Q: The binder covers a strand, a short helix and nearby loops on its target, a thioesterase domain-containing protein from Aspergillaceae.

The target sequence is MAPKSNPSALDASSYRHPDRNGPYEPLRKATIRAMLEQGIEYNTLSENALSWADDQDPFGHVMAPAYVHYAGNCFVRLLESFQDRLKDKYSDLMSGRGIGPMTNQSTIKIKRVVKYPDLIIAGARISDVRSDRIHVVYSIWSVNQNAQVAEVHTWVVFFDHKQKRTANLIEEGSVYQSLHASLTERAAESSRTLKAWQEKQAQKADAKKANL

The starting minibinder is PRIRIRVYENRDSARIELYLDPDASDRDAIDRFWRVADRAARYVHERYPGKDYGAIIDMNLDLDGRLDLVAVIEAS

Folding the sequences together gives this model.
């Protein structure tokens, strides 16, 4: 017989269930499926337990800086996904010794209030690729609500820390050219997935009006 | 002190705009900006519970390290 205890909401919020068939797993899976259907990259997903003390004000609302934190976890996973293309240059990227990323603009769009307890799943898609920067959209979901609660839109500039200027990936050699091509392909794949989902939603809305 | 606030409110809707001047964007001012933004979001959410809630916070960092912050919190 399993011991009975008062479960900490922090334990539940961290989604640290030893039983993958527990009551939260179906909703977690549904949330991930919905994110992937909208073009979010699976390998950028990050699950974040909602911390009572760190993530919300005393009256139970998740504070705006928490959304930056959730996006930051996805950003780290995004950067890790560059390793295969960057090879030896990956350590320069992660240490700021050469060409590395710099987020120079962020827009946080908060759509729903999030309250303790909850599990937050964040993920990213690349929405635009230029010679010296990428636009990244982070999608932040509440598992309890099974809904997107925020988006964070960022411009990430590739900056050459030695030359103190933006770096044109296309002109920085074959390793960076390969990264740029890979990012362009990933952005196109995410965009196609999102557009298909949007078309399905529009068709469902039209069908509903026709059945009035 | 350094956070500018504009409030547009009527019976059915609210819009609160917050601005942090880049010349005033030290660490303490940025921390106050977030706290004011969170209070504004709570006010709007609680006072207009049946309305569509949304908030947009724009953060721009220039090459000199100056941070420009704008928040728009709405219910309509």
């Amino acid at each position: 017989m399993a011991p009975k205890s008062n479960p900490s909401a922090l334990d539940a919020s961290s989604y640290r269930h030893p039983d993958r068939n527990g009551p939260y797993e179906p909703l977690r899976k549904a949330t991930i499926r919905a994110m992937l259907e909208q073009g979010i990259e699976y390998n950028t997903l990050s699950e974040n337990a909602l911390s009572w003390a760190d993530d919300q004000d005393p009256f139970g609302h998740v504070m705006a800086p928490a959304y930056v934190h959730y996006a930051g976890n996805c950003f780290v996973r995004l950067l890790e996904s560059f390793q295969d293309r960057l090879k030896d240059k990956y350590s320069d990227l992660m240490s700021g010794r050469g060409i590395g990323p710099m987020t120079n603009q962020s827009t946080i769009k908060i759509k729903r209030v999030v309250k303790y307890p909850d599990l937050i799943i964040a993920g990213a898609r690349i929405s635009d690729v230029r010679s010296d920067r990428i636009h990244v959209v982070y999608s932040i979901w509440s598992v309890n609500q099974n809904a997107q609660v925020a988006e964070v839109h960022t411009w990430v500039v590739f900056f050459d820390h030695k030359q103190k200027r933006t770096a044109n990936l296309i002109e920085e050699g074959s390793v960076y050219q390969s990264l740029h091509a890979s990012l362009t392909e990933r952005a196109a794949e995410s965009s196609r997935t999102l557009k298909a989902w949007q078309e399905k939603q529009a068709q469902k809305a039209d069908a509903k009006k026709a059945n009035l | 002190p350094r956070i500018r606030i504009r409030v547009y409110e009527n019976r059915d809707s609210a819009r609160i705009e917050l601005y942090l001047d880049p010349d005033a964007s030290d660490r303490d001012a940025i921390d106050r900006f977030w706290r004011v933004a969170d209070r504004a979001a709570r006010y709007v959410h609680e006072r207009y519970p049946g309305k569509d809630y949304g908030a947009i916070i724009d953060m721009n960092l220039d090459l000199d390290g100056r941070l420009d912050l704008v928040a728009v919190i709405e219910a309509s």

How do they meet?

A: All structures and binding effects here are computed, not measured. The binder's third strand pairs with the target's strand from N104 to I110. Along the binder's first helix, W34 and D38 meet target residues M63 to P65, while R42 and H45 reach the target's loops. Each variant is compared with the reference, the best design so far.

Q: Can H45W with I57S be regarded as beneficial for engaging the target?

A: No, it is predicted to be highly detrimental. In the reference, H45 rests against the target's H61 and V113, and I57 against its I108. The variant cannot be placed reliably, so added helix bulk and lost strand packing both remain possible causes.

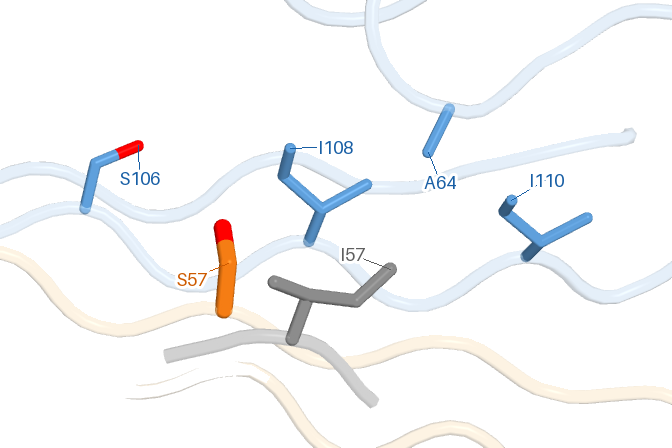
I57S near target A64, S106, I108 and I110, with the old side chain gray, the new one orange and target residues blue. The close-ups each come from a single predicted structure, whose polar contacts are dashed; the text counts only contacts that most of the models share.

Q: How would E46D with I57L change the interaction?

A: It is predicted to weaken it. Either acid at 46 only grazes the target's H61, and leucine keeps the backbone hydrogen bond and packing with target I108. Binder H45 loses contact with H61, but little else explains the drop.

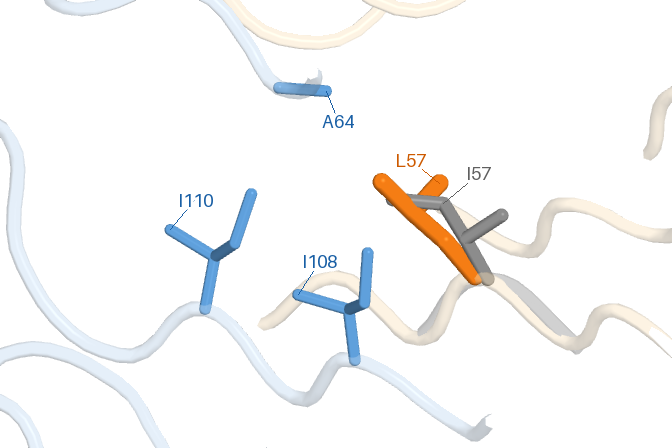
I57L near target A64, I108 and I110.

Q: How does binding shift, if at all, with D58L?

A: It shifts downward in the prediction. Binder D58 lies against the target's T107 and hydrogen-bonds to it. Leucine only brushes target Q105 to T107, and its side chain cannot make that bond, which probably accounts for the loss.

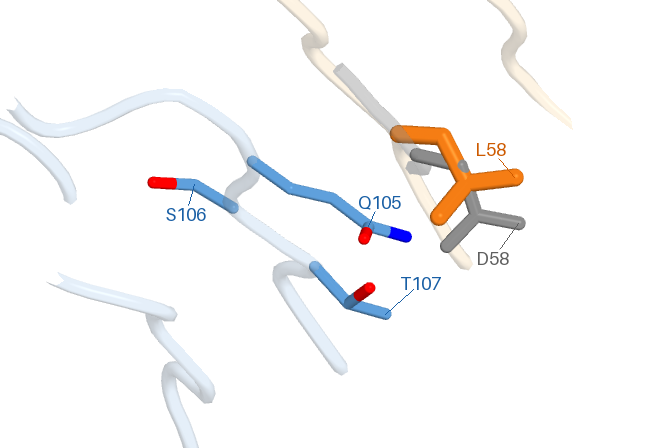
D58L near target Q105, S106 and T107.

Q: Is it true that R42I with M59S would leave binding unaffected?

A: No, binding is expected to drop. On the helix, R42 forms a salt bridge with target D57 and touches target F59, whereas isoleucine merely leans on D57. On the strand, serine keeps the backbone pairing and adds a hydrogen bond to target S106, but gives up methionine's packing against S106 and I108. Either loss could matter.

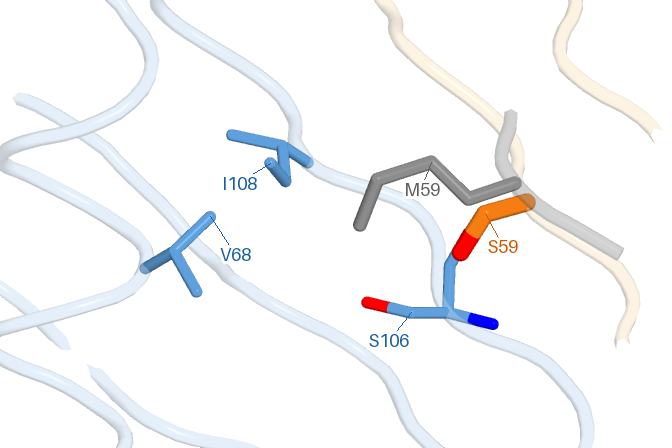
M59S near target V68, S106 and I108.

Q: Evaluate the effect of D58Y on affinity.

A: Predicted affinity decreases. Tyrosine settles against the target's Q105 and gives up the hydrogen bond to T107, while binder H45 loses target H61. Taken with leucine, this suggests the position needs a small polar partner for T107.

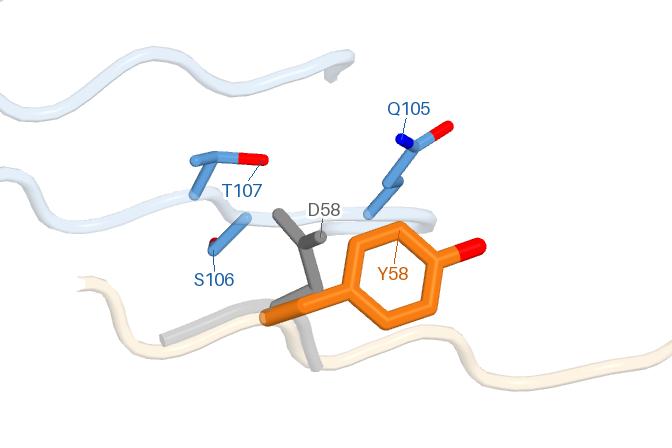
D58Y near target Q105, S106 and T107.

Q: Is binding lost with D38S and E46D?

A: No, modelled binding is about the same. Like aspartate, serine at 38 touches target M63 and hydrogen-bonds to the backbone of target A64, so a charge seems unnecessary. Position 46 stays peripheral. Binder W34 picks up target V68 and I108 without a net benefit, and the starting design remains the reference.

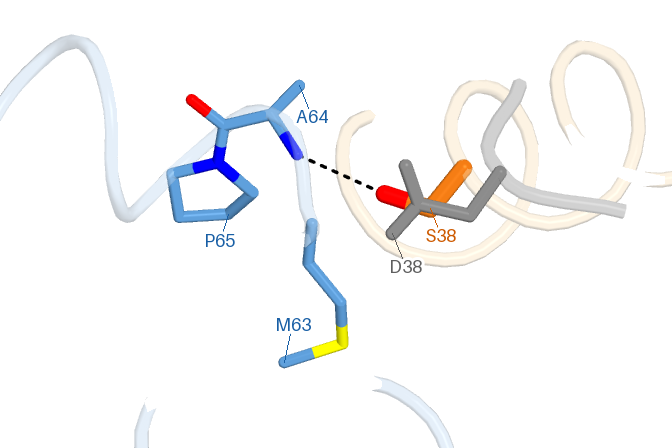
D38S near target M63, A64 and P65.

Q: Can D38V with M59W be regarded as beneficial?

A: No, it is predicted to be detrimental, and no dependable bound arrangement emerges. Valine's side chain cannot hydrogen-bond to the target's A64 backbone, and tryptophan may be too large where methionine meets target S106 and I108. Both explanations are tentative.

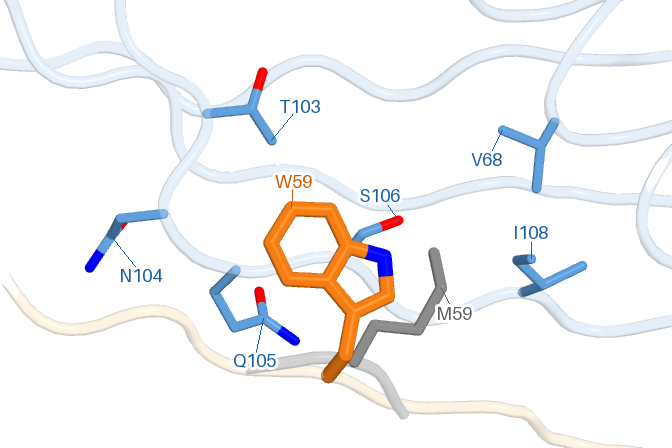
M59W near target V68, T103 to S106, and I108.

Q: How would L61D with L63F change the interaction?

A: It is predicted to strengthen it. Binder L63 has no lasting target contact, but phenylalanine there lies across the target's M102, T103, N104 and V157. Aspartate at 61 keeps the backbone pairing with N104 and adds another hydrogen bond to it, while binder W34 gains target V68 and I108. The ring and the extra bond plausibly secure this end of the strand, though their shares are unknown. This variant becomes the reference.

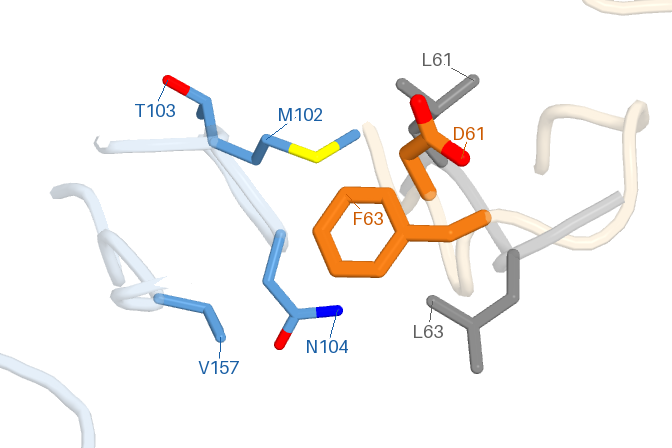
L63F and L61D near target M102, T103, N104 and V157.

Q: Does binding shift with Y53F and I56E?

A: It shifts upward in the prediction. In the reference, Y53 only skims the target's K111, whereas phenylalanine sits against the nonpolar V113. Glutamate at 56 turns a marginal contact into packing against target T107 and K109. An acid should suit a neighboring lysine, although no salt bridge appears. Both mutations are carried forward.

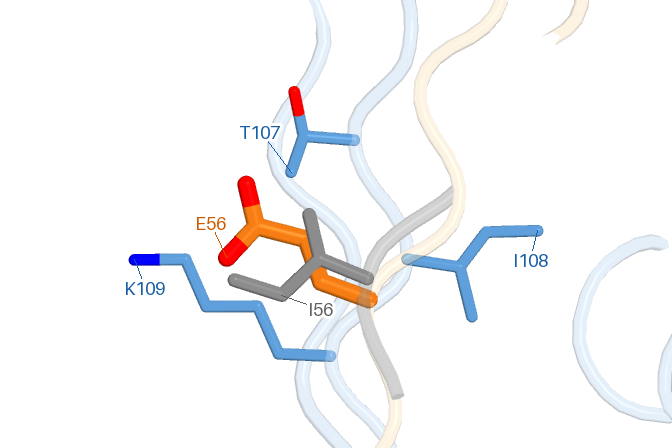
I56E near target T107, I108 and K109.

Q: Is it true that M59I with N60Q would leave binding unaffected?

A: No, binding is expected to rise. Isoleucine keeps the backbone bond and packing with target S106 but loses target I108. The longer glutamine at 60 lies against target Q105, which asparagine hardly reaches. That reach may help, as may isoleucine's preference for strands. The pair joins the reference.

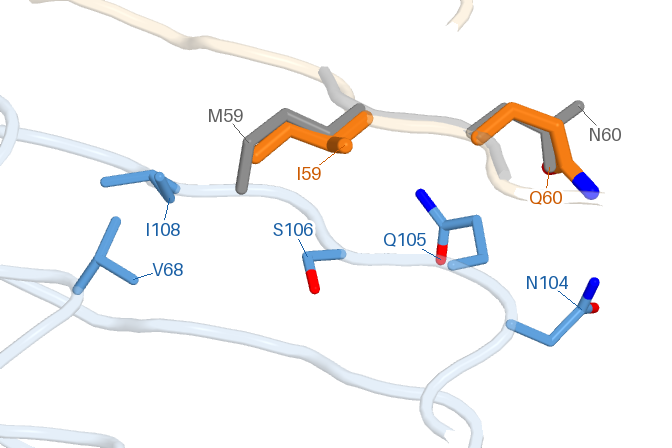
M59I and N60Q near target V68, N104, Q105, S106 and I108.

Q: Evaluate the effect of R42D with D58T on affinity.

A: There is no discernible effect on predicted affinity. Aspartate at 42 trades contact with target F59 for packing and a hydrogen bond with target H61, but sits near the like-charged target D57. Threonine at 58 keeps the bond to target T107 and touches Q105. Binder Q60 also bonds to Q105, and W34 contacts target I108. Repulsion may offset these gains, and the reference stays as it is.

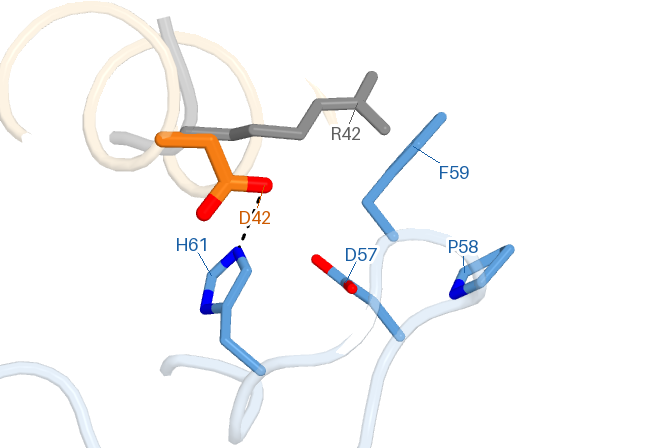
R42D near target D57, P58, F59 and H61.

Q: Is binding lost with A41I?

A: No, the prediction shows a gain. Alanine at this helix position makes no steady contact, while isoleucine lightly touches the target's A64, I110 and V113, and binder W34 gains target I108. The larger side chain may fill space beside these nonpolar residues, though such light contacts explain the result only partly. The mutation is kept.

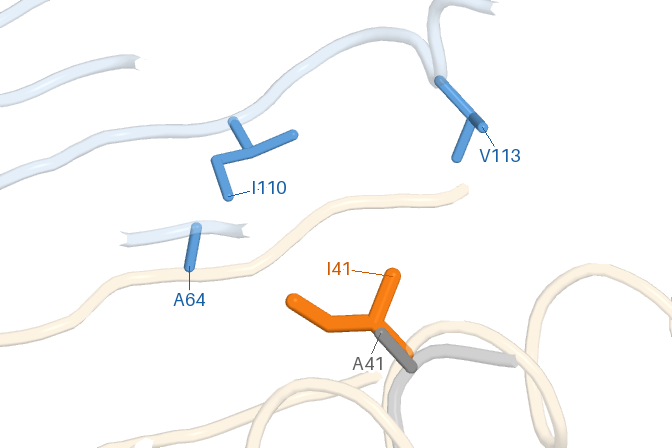
A41I near target A64, I110 and V113.

Q: Can P22V, R42M and D58T together be regarded as beneficial?

A: Yes, they are predicted to be beneficial. Position 22 stays clear of the target. Methionine at 42 keeps contact with target H61, gives up arginine's packing and backbone bond with target F59, and puts no negative charge beside target D57. T58 again bonds to target T107 and touches Q105. Binder Q60 and D62 gain hydrogen bonds to target Q105 and N104, and F63 settles against target V157. No single mutation can be credited, and all three enter the reference.

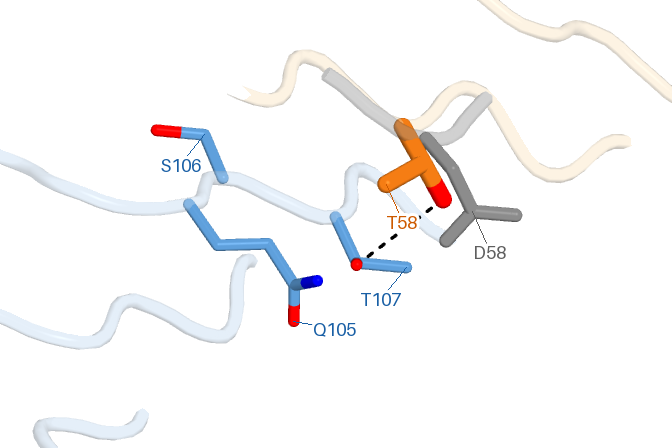
D58T near target Q105, S106 and T107.

Q: How would F53Y with I59S change the interaction?

A: It is predicted to weaken it. Tyrosine at 53 lies against the target's K111 instead of V113. Serine at 59 keeps the backbone bond to target S106, but binder E56 and I57 lose their packing with target T107 and I108. The strand seems to fit less snugly, and either mutation could be responsible.

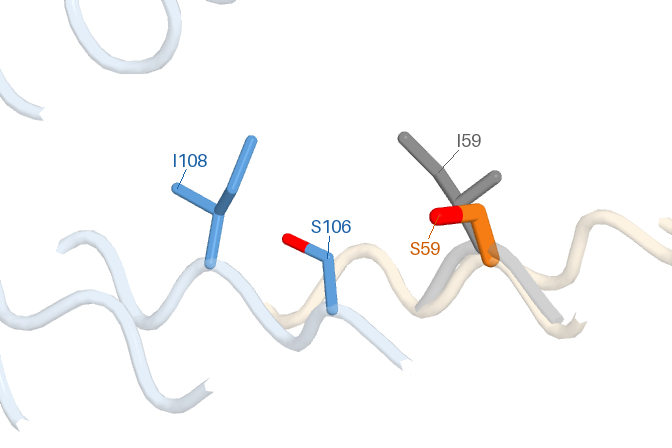
I59S near target S106 and I108.

Q: How does binding shift with I59M and D61L?

A: It shifts sharply downward in the prediction. Methionine restores packing with target S106 and I108, and binder M42 gains target F59. However, leucine at 61 loses the extra hydrogen bond to target N104, binder Q60 and D62 lose their bonds to Q105 and N104, and F63 loses target T103. The losses cluster around position 61, which points to aspartate supporting this polar network, although D61L is not isolated.

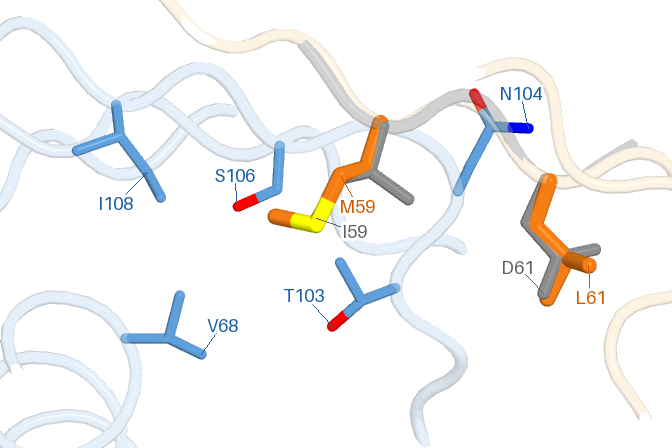
I59M and D61L near target V68, T103, N104, S106 and I108.

Q: Which design is best overall?

A: It is the reference reached with P22V, R42M and D58T, which also carries A41I, Y53F, I56E, M59I, N60Q, L61D and L63F. It is predicted to bind far better than the start, with a confidently modelled interface.

Its sequence is PRIRIRVYENRDSARIELYLDVDASDRDAIDRFWRVADRAIMYVHERYPGKDFGAEITIQDDFDGRLDLVAVIEAS

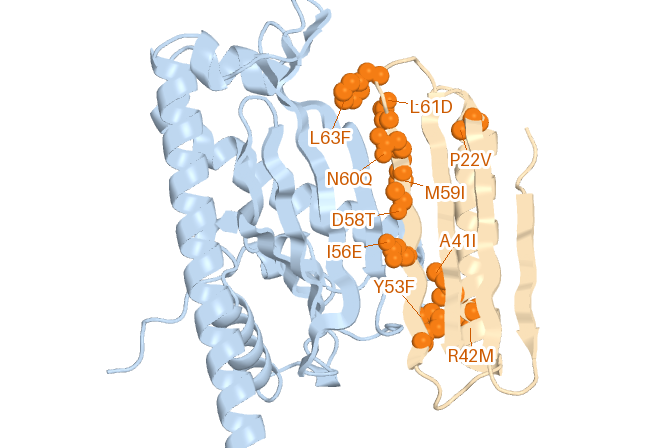
The whole final complex, with the target pale blue, the binder pale orange and the side chains that differ from the start as orange spheres.

Q: What does this target want from a binder?

A: The predictions favor a strand whose backbone pairs, through binder positions 55, 57, 59 and 61, with target I110, I108, S106 and N104. They favor isoleucine at 57 and 59, glutamate at 56 beside target K109, and a small hydrogen-bonding residue at 58 for target T107. Polar Q60, D61 and D62 engage target Q105 and N104. Phenylalanines flank this stretch, with 53 on target V113 and 63 over target M102 to N104 and V157.

On the helix, they favor W34 against target A64, P65 and V68, a small polar residue at 38 for the A64 backbone, isoleucine at 41, methionine at 42 by target H61, and H45 by target V113.

They disfavor leucine or tyrosine at 58. On the less certain evidence of paired mutations, they also argue against serine at 57 or 59, tryptophan at 45 or 59, valine at 38, leucine at 57, and a return to leucine at 61.